# Shaping a nanobody against ribosomal protein L7ae

The target is 50S ribosomal protein L7ae from a Bacillota bacterium, a member of an RNA-binding family. The site spans a strand, neighbouring helices and loops, and the end of the chain.

Target sequence: MDKVYSMLGLGIKARSLRPGETACKEAIKKRKCNCVIIAEDASFNTKKKFKNLCDNYDIECLVFGNKYKLGNSIGKGVISSIAVCDYNLGKAIKDLIKYHL

Starting nanobody (VHH): QVQLVESGGGLVQAGGSLRLSCAASRRTSLLNVMAWFRQAPGKEREFVAKILLFDGTTTYGDSVKGRFTISRDKGKNTVYLQMDSLKPEDTAVYYCAASPSLNAKRSPEDYDYWGQGTQVTVSS

Co-folded model of the target and the binder:
């Protein structure tokens, strides 16, 4: 979905994203994010880890895109996870992912 | 758009068994949790079972634990509910539900897609 990647691009410019596994985990534990996006091609272990962590902190964990497209949308290399730390942006991204299934 | 289609409902005597099926209208790796809920007349929708599609992890409501089994076809967005030792109180419309979230829980609000439901009637 081109719109989701465009919104991620806006989010990184607005400093509303925490890309990468370490930053994601910190944002979740501090309850600073609205949702987490995991790449479809992330490993089994990565998906399991984030699902369990998000469960513990009541944060929605969604699967979308792939590592290359996620990274490219925010001007970075390969990225398997992104925390979305703005309520309005997070809601918009969740709605886009859920309406296009 | 994804649509969920339930089948396998019907009339069965107490102590009997039924197997429900739910298929997504298109196959997509973006559906991550599928679940069954049920609703008896005059009651709210009750969580029955869920399965996490990427690893097969299952969770059951207390009222059905040990009697019902949720399972899936690997590589497909199709789930089943095997219902054994059926009781009259299991009578309800059974709904299939699905979510793109890895961590959808037991509340109907956690699910974005719903089937139209299939009637299960357990006679004494």
């Amino acid at each position: 979905m081109d719109k989701v990647y465009s919104m991620l691009g806006l989010g990184i410019k607005a400093r509303s994203l925490r890309p990468g596994e370490t930053a994601c985990k910190e944002a979740i534990k501090k309850r600073k994010c609205n949702c987490v996006i995991i790449a479809e091609d992330a490993s089994f272990n990565t998906k399991k880890k984030f699902k369990n962590l998000c469960d513990n902190y009541d944060i929605e964990c969604l699967v979308f895109g792939n590592k290359y497209k996620l990274g490219n949308s925010i001007g970075k290399g390969v990225i398997s996870s992104i925390a979305v730390c703005d309520y309005n942006l997070g809601k918009a991204i969740k709605d886009l992912i859920k309406y296009h299934l | 758009q994804v649509q969920l289609v339930e089948s396998g409902g019907g009339l069965v005597q107490a102590g009997g068994s039924l197997r429900l099926s739910c298929a997504a209208s298109r196959r997509t790796s973006l559906l991550n949790v599928m679940a069954w809920f049920r609703q008896a007349p005059g009651k709210e929708r009750e969580f029955v079972a869920k399965i996490l599609l990427f690893d097969g992890t299952t969770t059951y409501g207390d009222s059905v634990k040990g009697r019902f089994t949720i399972s899936r076809d690997k590589g497909k967005n199709t789930v089943y509910l095997q219902m054994d030792s059926l009781k009259p109180e299991d009578t309800a419309v059974y709904y299939c539900a699905a979510s793109p979230s890895l961590n959808a829980k037991r509340s109907p609000e956690d699910y974005d897609y719903w089937g139209q439901g299939t009637q299960v009637t357990v006679s004494s």

On the target, the strand runs from Cys61 to Phe64, following the acidic Asp58 and Glu60. One helix supplies Phe44, Lys47, Lys48, Lys51 and Asp55, and another carries Ile97 and Lys98 toward the terminal Leu101.

Mutations always belong to the binder, and numbering is sequential along each chain, with no antibody scheme. Every structure here is predicted, and every outcome is computed from its interface rather than measured. Each mutant is built on, and compared with, the best design so far, called the working design.

## p.Leu30Ile and p.Tyr113Phe

Leu30 in CDR1 rests against target Glu40 and Leu101. Tyr113 in CDR3 touches target Leu101 and hydrogen-bonds to the Lys98 backbone. Are these mutations predicted to strengthen or weaken binding?

Neither; predicted binding stays about the same, and the starting design remains. Ile30 keeps both contacts and adds target Val63, while Phe113 loses the hydrogen bond but lies against target Lys98 and Leu101. The ring may matter more than its hydroxyl.

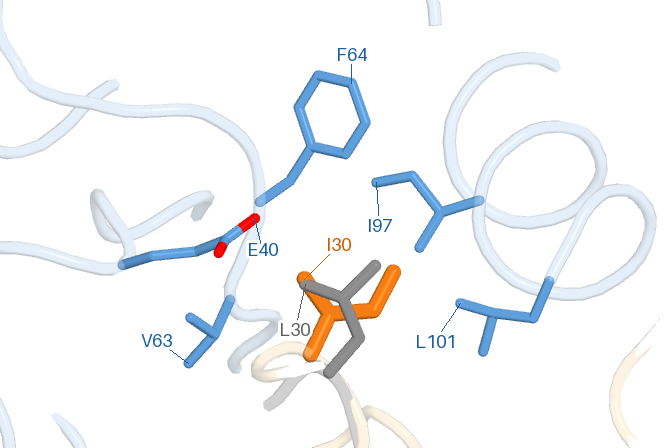
p.Leu30Ile near target Glu40, Val63 and Leu101, with the old side chain gray, the new one orange and target residues blue. These views use one predicted model apiece and draw its polar contacts as dashes; the discussion ignores those that don't recur across predictions.

## p.Asn32His and p.Asn103Met

Asn32 touches target Val63, and Asn103 in CDR3 hydrogen-bonds to target Asp55 and the Ile59 and Cys61 backbones. Do you expect this mutant to hold the target more firmly than the working design?

No, less firmly in the prediction, so it is dropped. His32 gains a hydrogen bond to the target Val63 backbone, but Met103 only leans on target Cys54, Asp55, Glu60 and Cys61. Losing the asparagine's hydrogen bonds probably outweighs the gain.

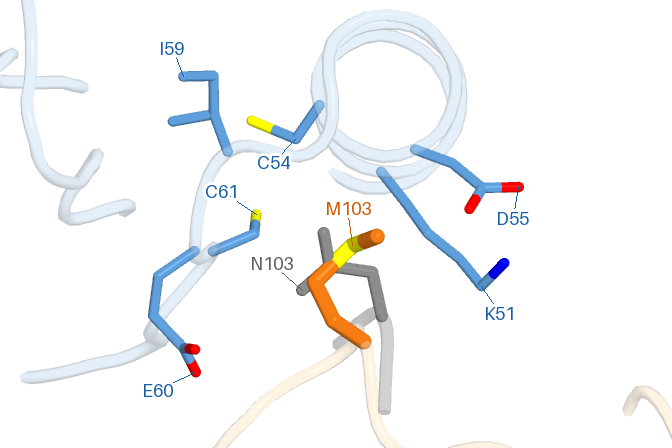
p.Asn103Met beside target Asp55, Ile59 and Cys61.

## p.Leu52Tyr and p.Ser101Gly

Leu52 in CDR2 contacts target Lys51, while Ser101 in CDR3 hydrogen-bonds to target Glu60. Would you call the pair beneficial, detrimental or neutral?

Strongly detrimental to predicted binding, and it is discarded. Tyr52 still meets target Lys51, but Gly101 merely grazes the strand, and binder Leu102 loses its own contact with that lysine. The missing hydroxyl and a floppier loop are plausible causes, though tyrosine's bulk may contribute.

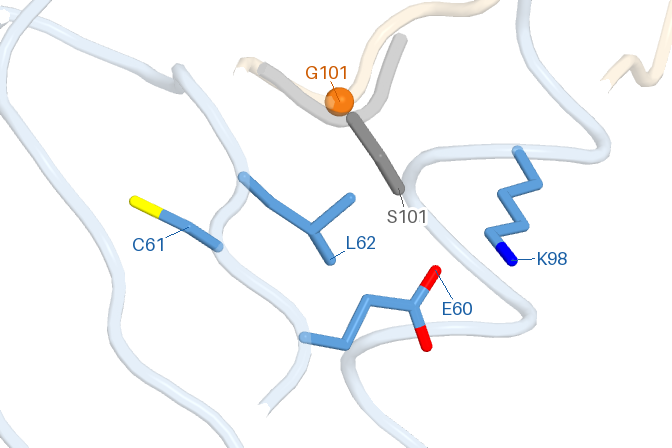
p.Ser101Gly with target Glu60, Cys61 and Leu62.

## p.Asn32Ser and p.Thr57Asp

Asn32 in CDR1 sits against target Val63, whereas Thr57 in CDR2 has no lasting contact. How do these mutations affect the thermodynamic favourability of binding?

It is predicted to go up, and both enter the working design. Ser32 only brushes target Val63, and Asp57 finds no steady partner, so the contacts do not explain the gain.

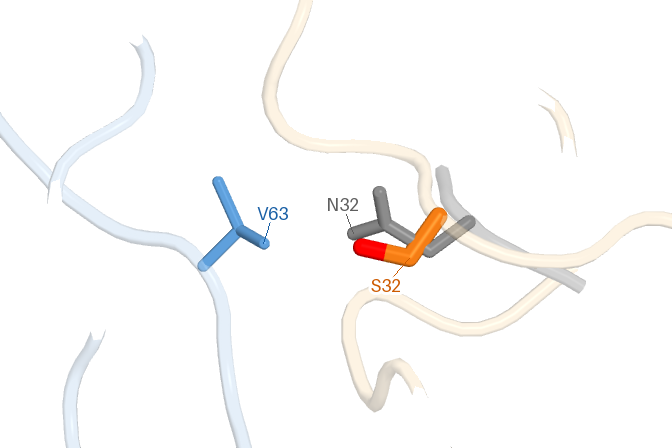
p.Asn32Ser next to target Val63.

## p.Leu31Ile and p.Leu102Thr

Leu31 in CDR1 touches target Leu101. Leu102 in CDR3 nestles among target Lys47, Lys51, Cys61 and Val63, bonding backbone to backbone with the cysteine. Should predicted binding strengthen or weaken?

It is predicted to weaken greatly, and neither mutation stays. Ile31 loses its contact. Thr102 retains target Lys51 and hydrogen-bonds to Cys61 but gives up the other packing, while binder Asn103 loses its bond to that cysteine. Threonine is probably too short and polar for this space.

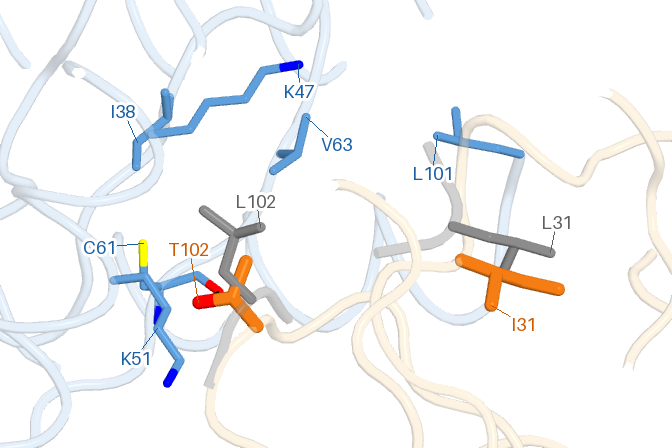
p.Leu102Thr and p.Leu31Ile with target Lys47, Lys51, Cys61, Val63 and Leu101.

## p.Arg26Gly and p.Asn103Asp

Both original residues hydrogen-bond to the target backbone, Arg26 of CDR1 at Leu101 and Asn103 at Ile59 and Cys61. Does replacing them leave the target bound more firmly?

No, modelled binding is less firm, and the pair is rejected. Gly26 has no steady contact, and binder Val2 releases target Leu101. Asp103 keeps the bond to target Cys61 but places its charge near target Asp55, suggesting repulsion on top of the lost contacts.

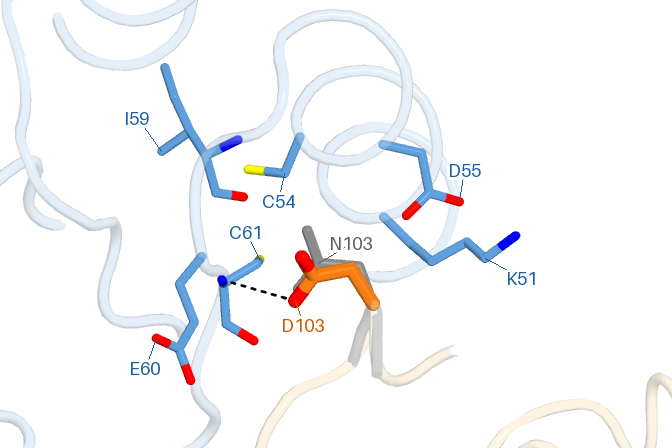
p.Asn103Asp near target Asp55, Ile59, Glu60 and Cys61.

## p.Leu102Asp and p.Asn103Asp

Leu102 lies between the target's Lys47, Lys51 and strand, while Asn103 bonds to the target backbone alongside. Is a pair of aspartates here beneficial, detrimental or neutral?

Severely detrimental, by prediction, so the working design stands. No reliable binding pose emerges, leaving the new contacts unknown. Two negative charges plausibly suit neither the leucine's nonpolar surroundings nor the target's nearby acids.

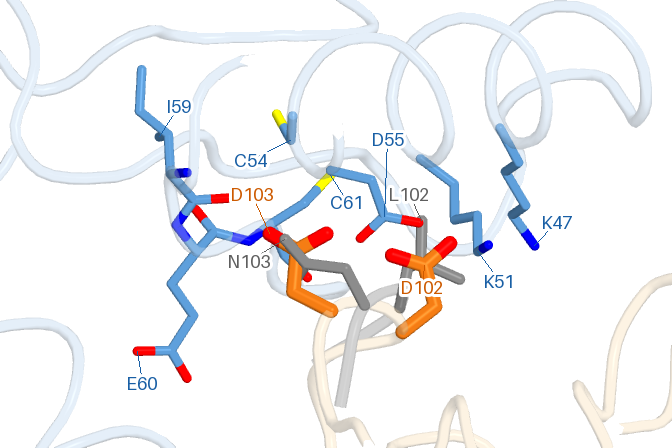
p.Leu102Asp and p.Asn103Asp laid onto the working design's pose, with target Lys47, Lys51, Asp55 and Cys61.

## p.Pro100Asp and p.Arg106Tyr

In CDR3, Pro100 contacts target Leu62, Ile97, Lys98 and Leu101 and shares a backbone hydrogen bond with Val63. Arg106 has no regular partner. What happens to the favourability of binding?

Its computed value falls sharply, and the mutant is set aside. Asp100 only skims the target, Tyr106 stays unengaged, and binder Val2 and Tyr113 lose target Leu101. Binder Asp57 gains a salt bridge to target Lys48, but putting a carboxylate in a largely hydrophobic patch probably costs more.

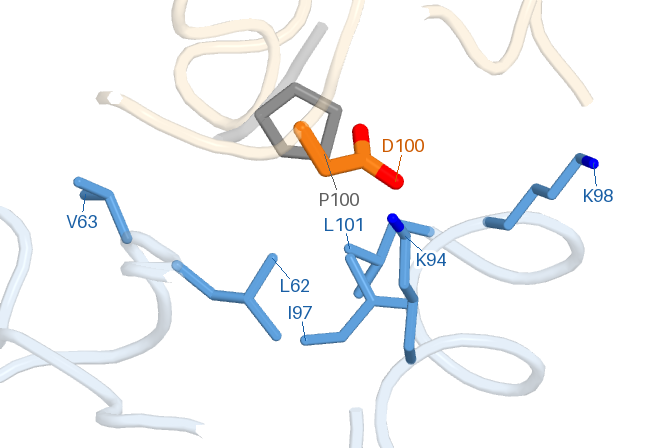
p.Pro100Asp among target Leu62, Val63, Ile97 and Lys98.

## p.Leu30Lys and p.Ser101Thr

Leu30 now touches target Glu40, Phe64 and Leu101, and Ser101 hydrogen-bonds to target Glu60. Is this mutant predicted to bind more strongly or more weakly?

Neither; predicted binding hardly moves, and the pair is not adopted. Lys30 keeps only target Leu101, while Thr101 preserves the hydrogen bond. Position 30 seems tolerant, and threonine's hydroxyl apparently stands in for serine's.

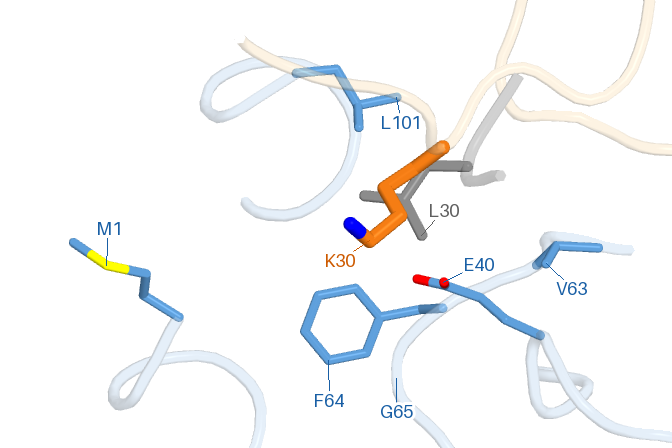
p.Leu30Lys with target Glu40, Phe64 and Leu101.

## p.Lys105Ile and p.Tyr113Met

Lys105 in CDR3 forms a salt bridge with target Asp58, and Tyr113 engages target Lys98 and Leu101. Would you expect a firmer hold after these mutations?

No, the predicted hold is looser, and both are left behind. Ile105 has no stable contact, and Met113 touches only target Leu101. The lost charge pair, the lost ring or both could be responsible.

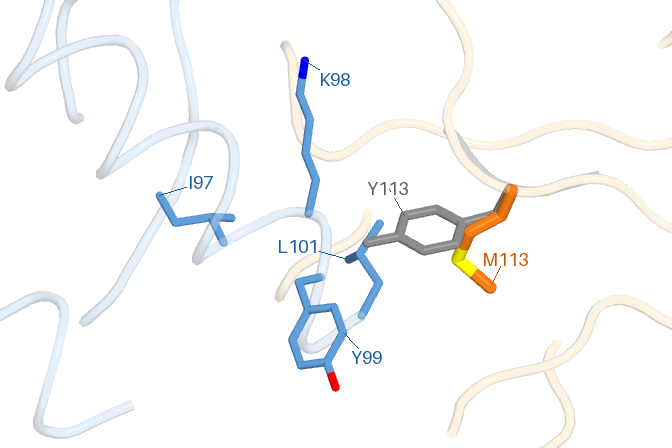
p.Tyr113Met beside target Lys98 and Leu101.

## p.Ser29Gly and p.Phe54Gly

Ser29 in CDR1 hydrogen-bonds to target Glu40. Phe54 in CDR2 lies on the target helix at Phe44, Lys47 and Lys48. Are two glycines beneficial, detrimental or neutral?

Highly detrimental in the model, so neither is kept. Both glycines scarcely reach the target, and binder Val2 and Leu30 also lose contacts. An aromatic ring can cover another ring and the hydrocarbon stems of lysines, so its removal likely explains much of the drop.

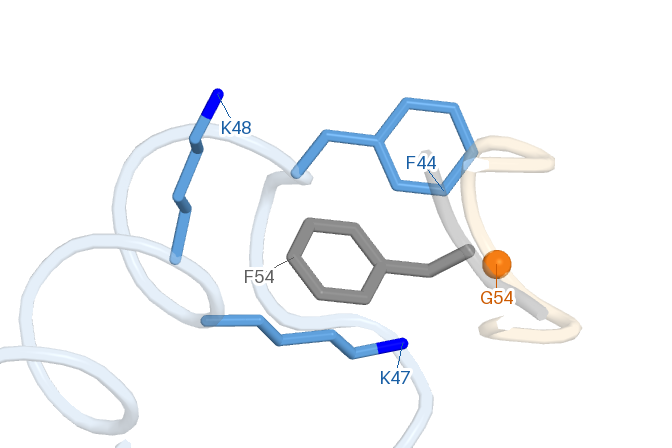
p.Phe54Gly facing target Phe44, Lys47 and Lys48.

## p.Arg26Trp and p.Ser101Asp

Arg26 hydrogen-bonds to the backbone of target Leu101, and binder Ser101 to target Glu60. How does the thermodynamic favourability of binding respond to these mutations?

It is computed to go down, leaving the working design unchanged. Trp26 rests on target Leu101 without the hydrogen bond. Asp101 bonds to the target Cys61 backbone but sits close to Glu60, where like charges probably repel.

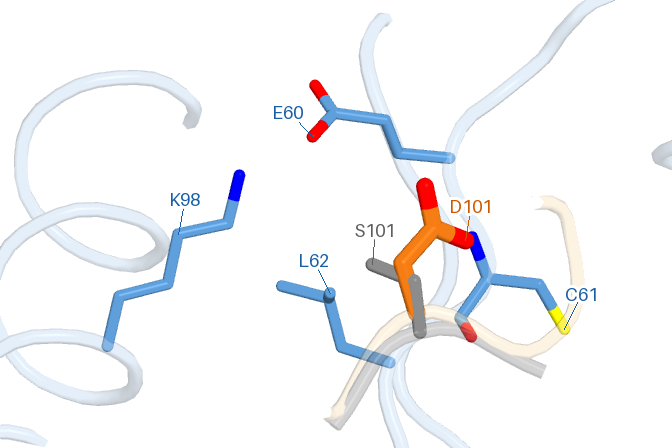
p.Ser101Asp near target Glu60, Cys61 and Leu62.

## p.Met34Arg and p.Asp112Ser

Met34 in CDR1 makes no persistent contact, while Asp112 in CDR3 forms a salt bridge with target Lys98. Will the prediction show stronger or weaker binding?

Binding is predicted to strengthen, and both mutations join the working design. Ser112 hydrogen-bonds to the target Lys98 backbone and touches Tyr99. Binder Tyr113 gains a bond to the target Ile97 backbone, although binder Val2 and Pro100 lose target Leu101. The new bonds may outweigh the salt bridge, or Arg34, still without a partner, may help indirectly.

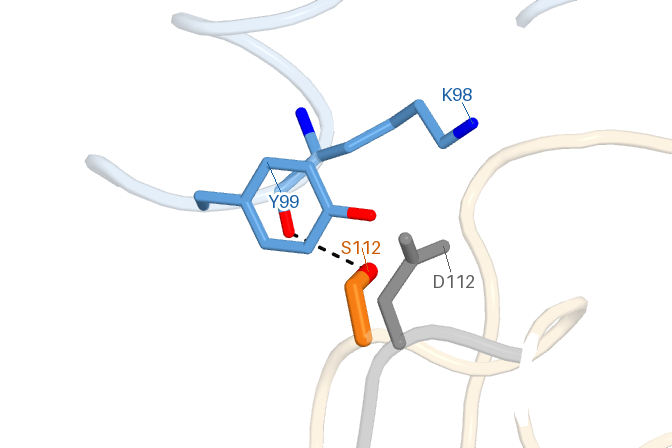
p.Asp112Ser with target Lys98 and Tyr99.

## p.Leu52Asn and p.Ser112Asp

Leu52 leans on target Lys51, and Ser112 engages the target's Lys98 backbone and Tyr99. Do you think this mutant grips more firmly?

No, its predicted grip is weaker, and it is dropped. Asn52 still touches target Lys51, which gains salt bridges to binder Asp55 and Asp57. Asp112 contacts target Lys98 without bonding, and binder Tyr113 loses its bond to target Ile97. Those losses, or the more polar side chain at 52, may be the cause.

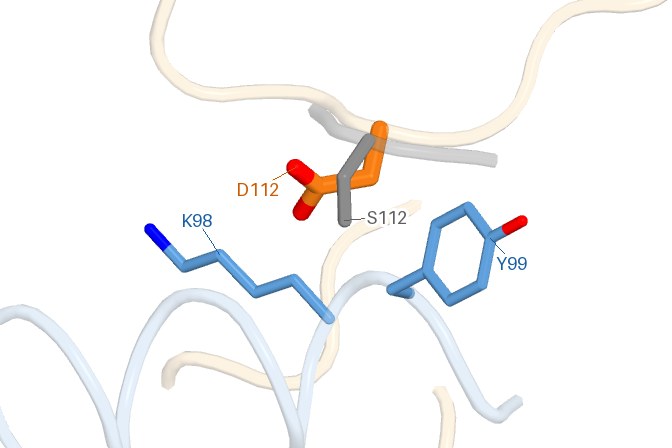
p.Ser112Asp beside target Lys98 and Tyr99.

## p.Pro100Leu and p.Asp110Asn

Pro100 touches target Leu62, Ile97 and Lys98 and bonds to the Val63 backbone. Asp110, also in CDR3, has no steady contact. Which fits this pair: beneficial, detrimental or neutral?

Beneficial for predicted binding, and both are carried forward. Leu100 sits against target Ile97 and Lys98, while Asn110 remains unengaged. Binder Gln1 and Val2 gain hydrogen bonds to the target backbone at Lys98 and Leu101, though binder Ser112 and Tyr113 each lose one. Leucine probably suits this nonpolar patch, but removing the charge at 110 could also help.

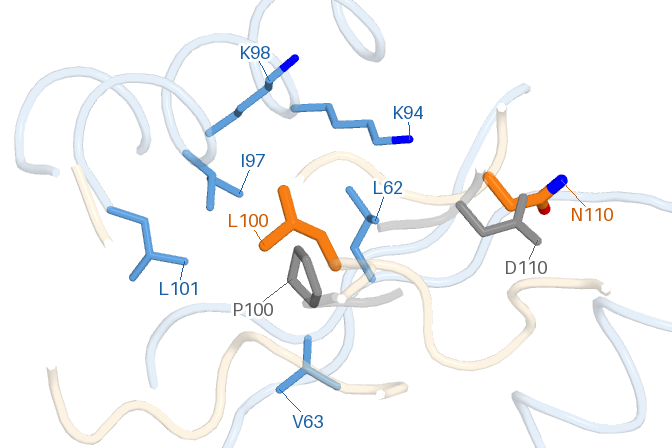
p.Pro100Leu and p.Asp110Asn with target Leu62, Ile97, Lys98 and Leu101.

## p.Leu31Val and p.Tyr113Gln

Leu31 and Tyr113 both touch target Leu101, and the tyrosine also lies against target Lys98, bonding to its backbone. How is the favourability of binding affected?

It goes down in the prediction, so neither mutation stays. Both new residues still reach target Leu101, but binder Gln113 and Gln1 lose hold of target Lys98. Together with the phenylalanine and methionine mutants, this suggests that position 113 prefers an aromatic ring.

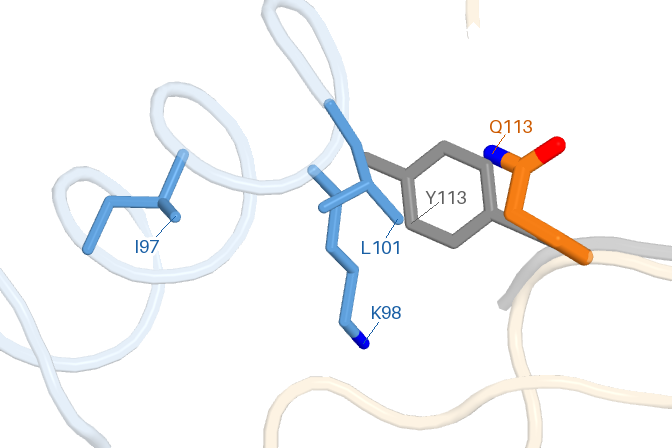
p.Tyr113Gln near target Ile97, Lys98 and Leu101.

## p.Ser29Arg and p.Ser112Asp

Ser29 hydrogen-bonds to target Glu40, and Ser112 now simply touches target Lys98. Is the pair predicted to strengthen or weaken binding?

Neither; predicted binding is much the same, and the working design stays. Arg29 contacts target Glu40 without the hydrogen bond, while Asp112 keeps target Lys98 and adds a salt bridge to Lys94. The effects may cancel, and the value of serine at 112 may depend on its surroundings.

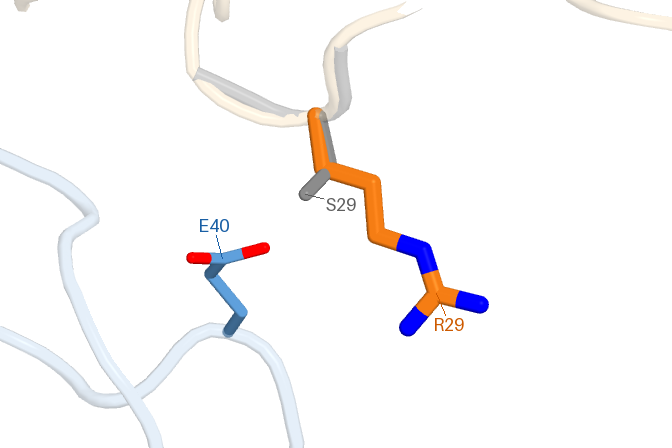
p.Ser29Arg next to target Glu40.

## p.Leu30Gly and p.Phe54Gln

Leu30 contacts target Glu40, Val63, Phe64 and Leu101, and Phe54 covers target Phe44, Lys47 and Lys48. Does this mutant leave the target more firmly bound?

No, far less firmly according to the model, and it is rejected. Gly30 makes only glancing contact, and Gln54 keeps target Phe44 and Lys47 but loses Lys48. Stripping nonpolar surface from two loops is the likely cause, though their shares cannot be separated.

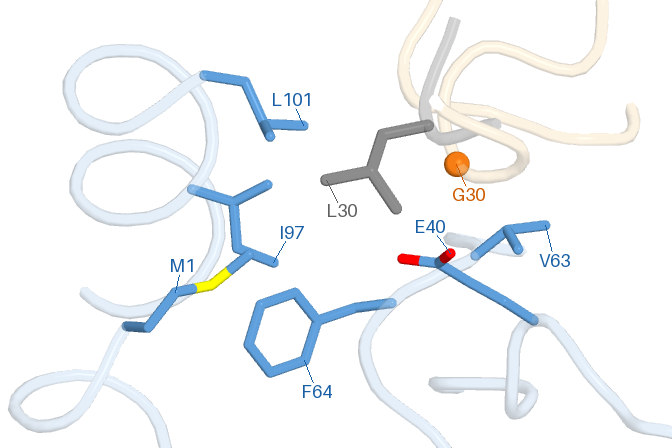
p.Leu30Gly among target Glu40, Val63, Phe64 and Leu101.

## The resulting design and what the target favours

The best design overall carries p.Asn32Ser, p.Met34Arg, p.Thr57Asp, p.Pro100Leu, p.Asp110Asn and p.Asp112Ser. Its predicted binding is far better than the starting design's, and its interface is modelled with confidence.

Final sequence: QVQLVESGGGLVQAGGSLRLSCAASRRTSLLSVRAWFRQAPGKEREFVAKILLFDGDTTYGDSVKGRFTISRDKGKNTVYLQMDSLKPEDTAVYYCAASLSLNAKRSPENYSYWGQGTQVTVSS

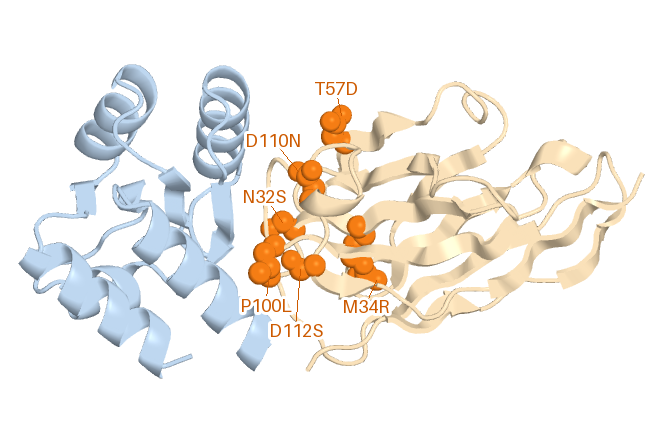
The final complex, with the target pale blue, the binder pale orange and side chains that differ from the start as orange spheres.

Because the mutations come in pairs, preferences at single positions are inferences. The predictions favour a CDR3 with a nonpolar residue at 100 against target Ile97 and Lys98, and a small hydroxyl side chain at 101 for target Glu60. They also favour leucine at 102 against the strand, asparagine at 103 for hydrogen bonds to the target backbone, and possibly lysine at 105 for target Asp58.

Around that core, they favour aromatic rings at binder positions 54, on target Phe44 and its neighbouring lysines, and 113, on target Lys98 and Leu101. Binder Arg26, Leu31 and Leu52 appear worth keeping, while position 30 accepts isoleucine or lysine. The predictions argue against aspartate anywhere from binder position 100 to 103, and against trimming contact residues to glycine.